# Antibody variants against a putative pre-16S rRNA nuclease

The target is a putative pre-16S rRNA nuclease from Pseudomonadota, possibly a single domain of it, and the binder is an antibody Fv. All structures and binding outcomes here are computed, not measured.

Target sequence: MTQTLLAFDYGTRKIGVAAGQDDTGSAQGVATIPTPSAVAQWDKIDALIDEWQPDTLVIGLALNGAREETTLSRLARQFGKQLHTRFGRDVRYIDETLTSDAADTLIRESQPAGKRITRRRQKARDQIAAELILQTYLHEQSDT

Starting antibody: VH: QITLKESGPTLVKPTQTLTLTCTFSGFSLTTDDLDVSWIRQPPGKALEWLASIDSNDDEDYNPSLKSRLTVTKDTSKNQVVLTMTNMDPVDTATYYCARGDLYAYDYWGQGTLVTVSS VL: DIQMTQSPSSLSTSVGDRVTITCRASQDVENAVAWYQQKPGKAPKLLIYDATNLQSGVASRFSGSGSGTDFTFTISSLQPEDVATYFCQQDLYVPLTFGQGTKLEIK

This is the structural model for those sequences.
Amino acid sequence: MTQTLLAFDYGTRKIGVAAGQDDTGSAQGVATIPTPSAVAQWDKIDALIDEWQPDTLVIGLALNGAREETTLSRLARQFGKQLHTRFGRDVRYIDETLTSDAADTLIRESQPAGKRITRRRQKARDQIAAELILQTYLHEQSDT
Amino acid sequence: QITLKESGPTLVKPTQTLTLTCTFSGFSLTTDDLDVSWIRQPPGKALEWLASIDSNDDEDYNPSLKSRLTVTKDTSKNQVVLTMTNMDPVDTATYYCARGDLYAYDYWGQGTLVTVSS
Amino acid sequence: DIQMTQSPSSLSTSVGDRVTITCRASQDVENAVAWYQQKPGKAPKLLIYDATNLQSGVASRFSGSGSGTDFTFTISSLQPEDVATYFCQQDLYVPLTFGQGTKLEIK
Repeated sequence: MTQTLLAFDYGTRKIGVAAGQDDTGSAQGVATIPTPSAVAQWDKIDALIDEWQPDTLVIGLALNGAREETTLSRLARQFGKQLHTRFGRDVRYIDETLTSDAADTLIRESQPAGKRITRRRQKARDQIAAELILQTYLHEQSDT
Repeated sequence: QITLKESGPTLVKPTQTLTLTCTFSGFSLTTDDLDVSWIRQPPGKALEWLASIDSNDDEDYNPSLKSRLTVTKDTSKNQVVLTMTNMDPVDTATYYCARGDLYAYDYWGQGTLVTVSS
Repeated sequence: DIQMTQSPSSLSTSVGDRVTITCRASQDVENAVAWYQQKPGKAPKLLIYDATNLQSGVASRFSGSGSGTDFTFTISSLQPEDVATYFCQQDLYVPLTFGQGTKLEIK
């Protein structure tokens, strides 16, 4: 009845992860996974899948301004195929251009010029990006 | 439950290298999204952050001290080790290890006073 | 480095009084401020994180407010066990920096 979801903000250096449920529409950042090697990455993803037991996996696509695939969005789709092959869960994609302007501004303001954000806070900001992906997906599901 | 404890020498001579070990329990630096940091407090003065190491082996250092600091971890022993070279009397302080999450240091060791004196 | 300036540096007041301590950051640190209590000879104890959130297991008489550069820590009714040094900390920018502390005593 109620579905548990994990959303992924895929990046080539790290992946932000958020968890939520479709009946509450809530989304909360839960992890940031570095991508130094495929083996180490998948051990951490295995642990998240075991912990959360999600019914659906959501992946954000960084499309360009014309809603065309980019190098990053193609890699994110490849990551989605790997998730499906490994876990057998339903994998869905959301166009990140559907996020609000306020949400995009928050992500872009993560590092003022000339100042280095702590690793702790950078992880929190990556998780916020995953939260926005999940919130956007859930909002689109409620509109249909 | 969750504990951290600092161990190492309490007296060091100028120019020597200090090695401190933080032994912790009740959490993991393998799968949890946490860090362990070293923070010192000179007598009667403010706390000063030194270095951090997280579950992904990412290290971070106070830029003013970076050339003197190395932090490493051994997740099988639940230990984090700080090495600080070329100690000076101004480095006399209580040295703490602390667990950090994404926002704050929620568990601290009791601290160990390190005196740097001839 | 971001300077965290606390005021006052010391305070002496009576049991039951409201206590207010301020912390000013030299640059905008958003809400990335924590407040700690440190009793003599003891390690710091986290009270407030992200400027306003009460840490689990901490008494409700403690609170925090503010954002940007100006932050306030409040004890609504001072208790005898609250004698300690209190300090703020920003964790947005490297290096993490702490305020110099406010020593709180009872008259």

The modelled site on the target comprises a strand from Val30 to Pro34, helical residues Lys44 and Leu48, and a loop and helix spanning Pro112 to Gln127. Numbering is sequential along each chain and follows no antibody convention. Each round is compared with the parent sequence, the best design up to that point.

## The light-chain loops and neighbouring heavy-chain positions

In round 1, with light-chain Leu92Ile in CDR-L3, the modelled complex seems more loosely bound. Isoleucine keeps the hydrophobic volume but branches closer to the backbone, which may constrain the loop. Neither the starting antibody nor this variant can be placed reliably on the target, so contacts cannot confirm that reading. Leucine stays.

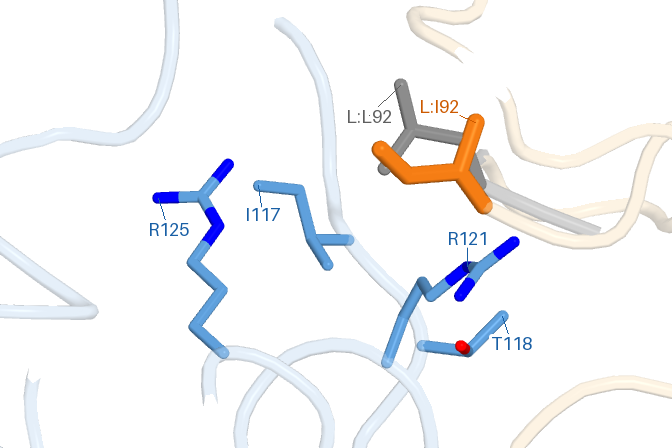
Light-chain Leu92Ile near target Ile117, Thr118, Arg121 and Arg125, with the old binder laid onto the new pose (old side chain gray, new orange, target residues blue). The close-ups each come from a single predicted structure, whose polar contacts are dashed; only those that persist from model to model count as bonds in the text.

In round 2, heavy-chain Asp60Asn with light-chain Ala32Ile and Tyr93Trp is expected to lower affinity for the target. The set removes a negative charge from CDR-H2 and enlarges side chains in CDR-L1 and CDR-L3. The binding geometry is uncertain, and no single mutation can be blamed. All three are dropped.

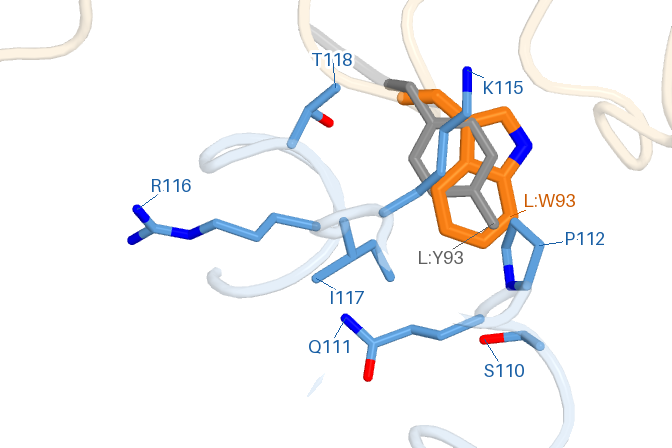
Light-chain Tyr93Trp beside target Pro112, Lys115, Arg116 and Ile117.

In round 3, with light-chain Asp50Tyr in CDR-L2, predicted binding comes out weaker than for the parent sequence. A small acid becomes a large, neutral aromatic residue. Without a dependable pose, this round cannot separate lost charge from added bulk, and aspartate is retained.

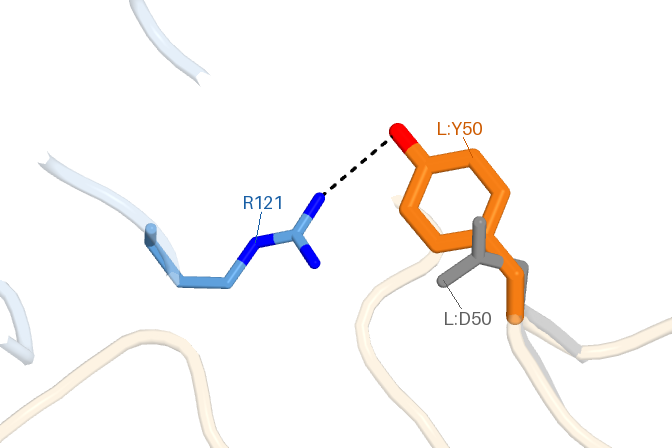
Light-chain Asp50Tyr and target Arg121, with the old binder laid onto the new pose.

Round 4 tests light-chain Asp50Ser, and computed affinity roughly matches that of the parent sequence, which is kept. Contacts are again unresolved. Because serine also removes the charge, the penalty for tyrosine more plausibly reflects its size.

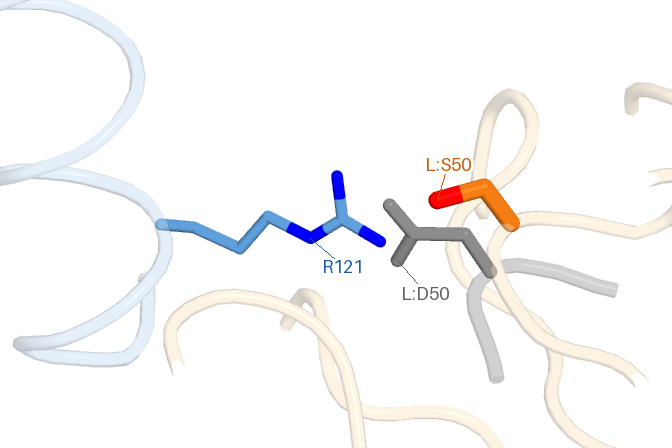
Light-chain Asp50Ser beside target Arg121.

Round 5 combines heavy-chain Thr30Glu and Gly100Tyr with light-chain Asp50Gln, and predicted target engagement is reduced. CDR-H1 gains an acid, CDR-H3 trades a flexible glycine for a ring, and CDR-L2 receives a longer, neutral side chain. Crowding at light-chain position 50 would fit the previous two rounds, but there is no reliable pose and either heavy-chain mutation could be responsible. The set is discarded.

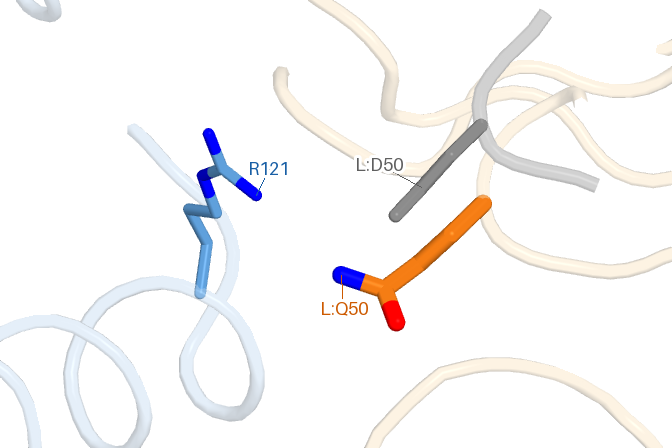
Light-chain Asp50Gln beside target Arg121.

In round 6, there is reason to expect that heavy-chain Tyr105Phe makes binding neither stronger nor weaker. This CDR-H3 mutation keeps the aromatic ring and removes its hydroxyl. The hydroxyl therefore appears dispensable in this background, although its partners cannot be assigned. The parent sequence is unchanged.

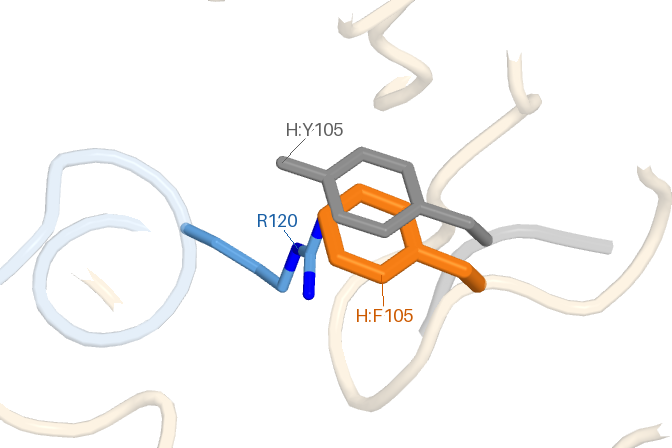
Heavy-chain Tyr105Phe next to target Arg120.

In round 7, with heavy-chain Gly100Met and light-chain Glu30Ile and Tyr93Val, the computed complex seems less tightly bound. CDR-L1 loses an acid, CDR-L3 loses a ring, and the placement on the target is uncertain. Both sets that replace heavy-chain Gly100 fare worse, which might reflect limited room in CDR-H3, but neither isolates that position. None of these mutations is kept.

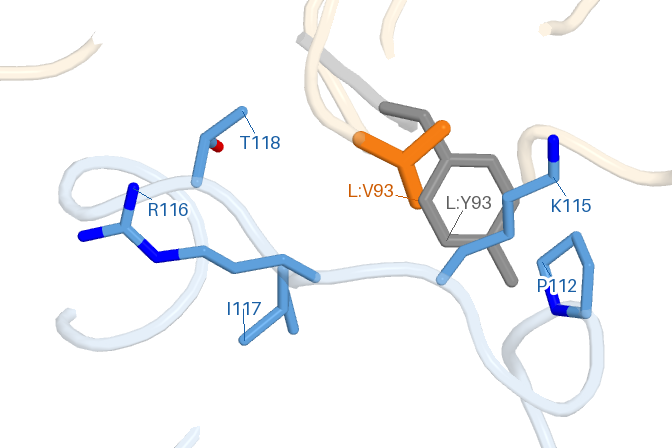
Light-chain Tyr93Val near target Pro112, Lys115 and Ile117.

In round 8, light-chain Val94Trp is expected to leave affinity essentially intact. Tolerance of so large a ring suggests spare room at this CDR-L3 position, though no trustworthy pose shows where it lies. Valine remains.

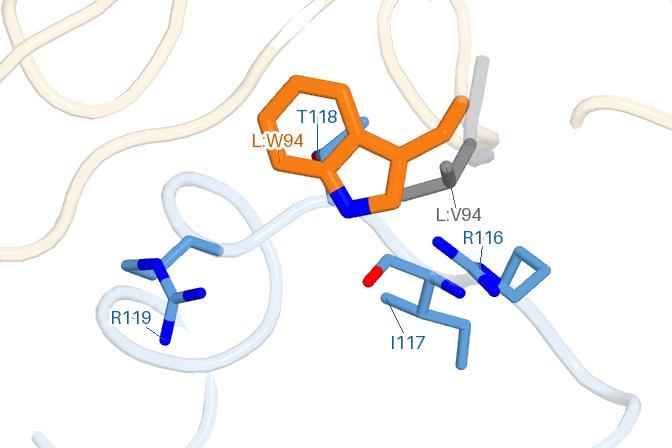
Light-chain Val94Trp alongside target Arg116, Ile117, Thr118 and Arg119.

In round 9, with light-chain Leu96Glu in CDR-L3, modelled binding comes out stronger than for the parent sequence. The leucine form has no dependable pose, whereas the variant adopts a defined one in which light-chain Glu96 forms a salt bridge with target Arg120. Heavy-chain Asp35 pairs with the same arginine. An arginine's guanidinium group can engage several carboxylates at once, so replacing a hydrocarbon with an acid plausibly gives it a more complementary pocket between the antibody chains. This variant becomes the parent sequence.

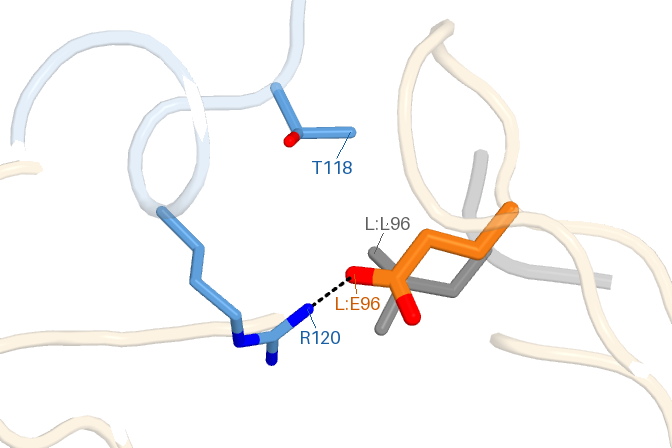
Light-chain Leu96Glu with target Thr118 and Arg120.

## Contacts around the target's loop and helix

Round 10 introduces heavy-chain Asp33Ser and Asn56Asp with light-chain Leu92Val, and predicted affinity decreases. In the parent sequence, heavy-chain Asp33 in CDR-H1 rests against target Ala31 and hydrogen-bonds to target Gln127, while heavy-chain Asn56 in CDR-H2 lies against target Pro34. Light-chain Leu92 contacts target Ile117 and Arg121 and shares a backbone hydrogen bond with target Thr118.

The variant cannot be placed reliably and is dropped. Valine, like the isoleucine of round 1, branches near the backbone and may fit poorly here, although the heavy-chain mutations could also explain the loss.

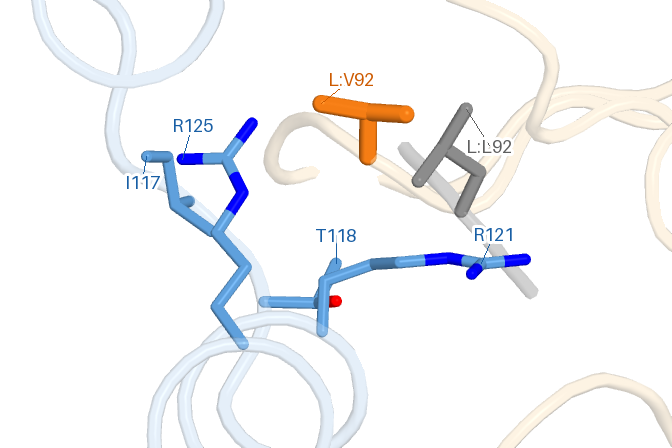
Light-chain Leu92Val near target Ile117, Thr118, Arg121 and Arg125.

In round 11, heavy-chain Leu102Tyr in CDR-H3 reduces predicted engagement of the target. The leucine nestles against target Lys123 and Ala124 on the helix, and with tyrosine the pose becomes uncertain. A longer, rigid ring with a polar tip may not fit a surface that accommodates a compact aliphatic group. Leucine is retained.

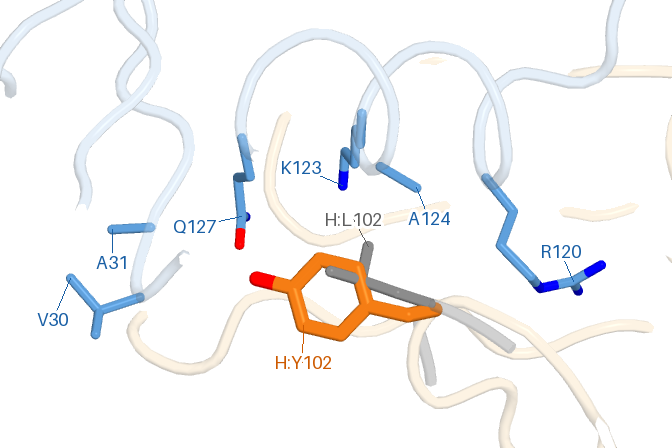
Heavy-chain Leu102Tyr, laid onto the earlier design's pose, near target Arg120, Lys123, Ala124 and Gln127.

In round 12, heavy-chain Thr31Ile and Asp35Ser with light-chain Tyr93Arg are expected to make binding neither stronger nor weaker. In CDR-H1, heavy-chain Ile31 reaches target Ala47, where threonine has no steady contact, but Ser35 gives up the salt bridge to target Arg120 and only grazes it. Light-chain Asp91 gains packing against that arginine.

Light-chain Arg93 preserves the tyrosine's contacts with target Lys115 and Ile117, adds target Pro112, and hydrogen-bonds to the backbone of target Lys115. Gains may offset the lost salt bridge, or each change may matter little. The parent sequence stays.

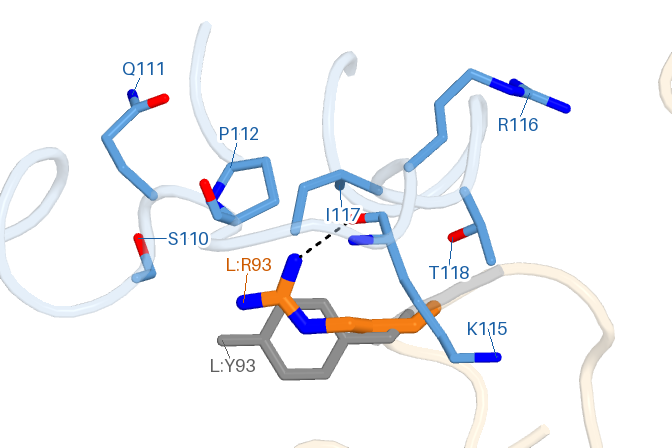
Light-chain Tyr93Arg beside target Pro112, Lys115, Arg116 and Ile117.

## CDR-H1 and CDR-H2 beside the target's strand

In round 13, with heavy-chain Asp32Phe, Asp33Asn and Asp58Glu, the modelled complex seems far more tightly bound. Heavy-chain Asp32 has no steady partner, whereas Phe32 lies against target Ala31, Lys44 and Leu48. Alanine, leucine and the aliphatic stem of lysine offer a nonpolar patch suited to an aromatic ring. Heavy-chain Asn33 keeps the hydrogen bond to target Gln127 and exchanges packing against target Ala31 for a hydrogen bond to the backbone of target Val30. Its amide can donate to a carbonyl, which a charged aspartate cannot.

In CDR-H2, heavy-chain Glu58 touches target Arg119 as the aspartate does, and heavy-chain Asp60 gains a salt bridge to that arginine. Nonpolar burial and better polar pairing probably contribute, but the round does not separate them. All three mutations are carried forward.

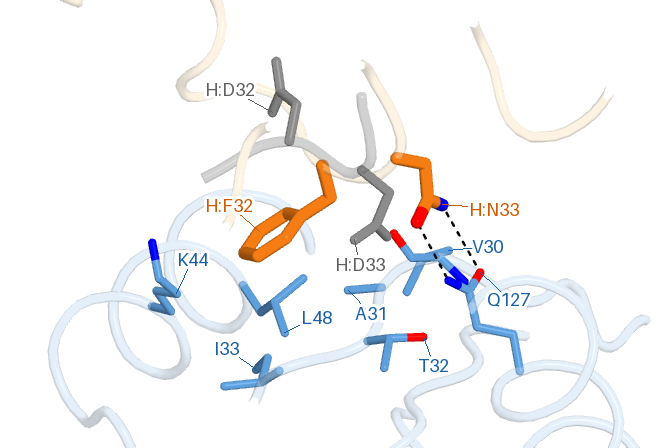
Heavy-chain Asp32Phe and Asp33Asn with target Val30, Ala31, Lys44, Leu48 and Gln127.

In round 14, heavy-chain Ser55Asp in CDR-H2 is expected to raise affinity for the target. Serine only brushes target Lys44. Aspartate forms a salt bridge with target Lys123 and hydrogen-bonds through its own backbone to target Lys44, which also gains a hydrogen bond with heavy-chain Asn56. An acid appears well suited to these nearby positive charges and may help settle the loop. The mutation joins the parent sequence.

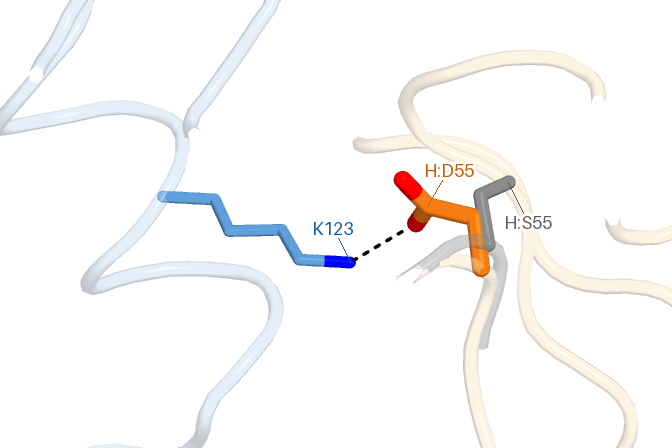
Heavy-chain Ser55Asp next to target Lys123.

## CDR-L3 and the pocket for target Arg120

In round 15, with light-chain Tyr93Gln, predicted binding comes out about equal to that of the parent sequence. Tyrosine lies against target Pro112, Lys115 and Ile117, while glutamine makes only glancing contact with the target loop from Lys115 to Thr118. Losing this packing costs little, suggesting that the ring is not a major anchor. Tyrosine stays.

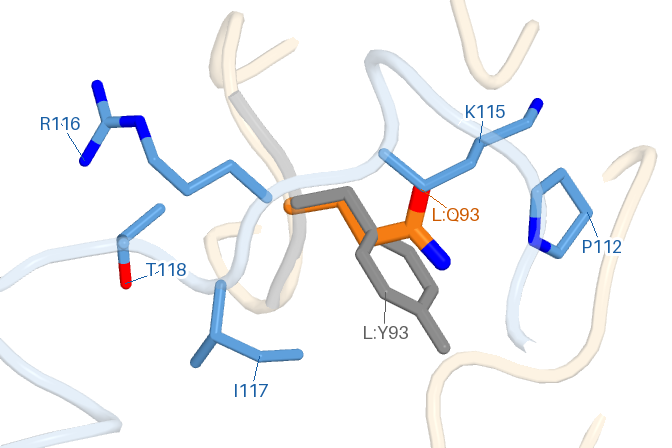
Light-chain Tyr93Gln near target Pro112 and Lys115 through Thr118.

Round 16 tests heavy-chain Asp35Glu in CDR-H1, and computed affinity is about level with the parent sequence. Both acids form a salt bridge with target Arg120. The longer glutamate also packs against it, as does light-chain Asp91 in this variant, without evident benefit. The pocket seems to accept either length, and aspartate is kept.

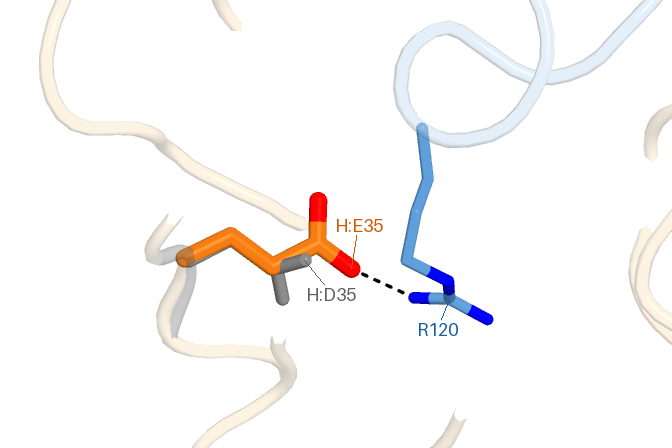
Heavy-chain Asp35Glu beside target Arg120.

## The whole interface

The best design is the round 14 variant, carrying light-chain Leu96Glu and heavy-chain Asp32Phe, Asp33Asn, Ser55Asp and Asp58Glu. It is predicted to bind far better than the starting antibody, with a confidently modelled interface.

Final antibody: VH: QITLKESGPTLVKPTQTLTLTCTFSGFSLTTFNLDVSWIRQPPGKALEWLASIDDNDEEDYNPSLKSRLTVTKDTSKNQVVLTMTNMDPVDTATYYCARGDLYAYDYWGQGTLVTVSS VL: DIQMTQSPSSLSTSVGDRVTITCRASQDVENAVAWYQQKPGKAPKLLIYDATNLQSGVASRFSGSGSGTDFTFTISSLQPEDVATYFCQQDLYVPETFGQGTKLEIK

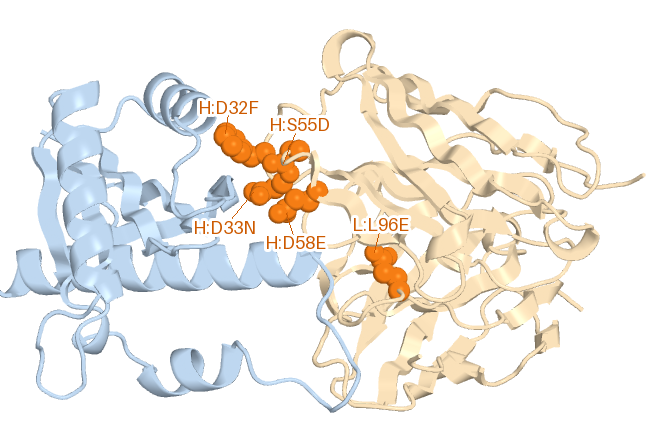
The whole final complex, with the target pale blue, the binder pale orange and side chains that differ from the start as orange spheres.

The predictions favor acids placed directly against the target's basic side chains. The clearest cases, each tested alone, are light-chain Glu96 at target Arg120 and heavy-chain Asp55 at target Lys123. In the model, light-chain Asp91 also pairs with target Arg120 and Arg121, light-chain Glu30 with target Arg125, heavy-chain Asp54 with target Lys123, and heavy-chain Asp60 with target Arg116 and Arg119. Not every acid appears essential: serine is tolerated at light-chain position 50 in the starting antibody and, within a set, at heavy-chain position 35.

Beside the target's strand, the predictions favor neutral residues, with an aromatic ring at heavy-chain position 32 and an amide at 33, although these are supported only together with heavy-chain Glu58. Leucine is preferred at heavy-chain position 102 and light-chain position 92, while light-chain positions 93 and 94 appear more permissive. The predictions argue against tyrosine at heavy-chain position 102 or light-chain position 50, against branching near the backbone at light-chain position 92 and, less certainly, against large replacements for heavy-chain Gly100.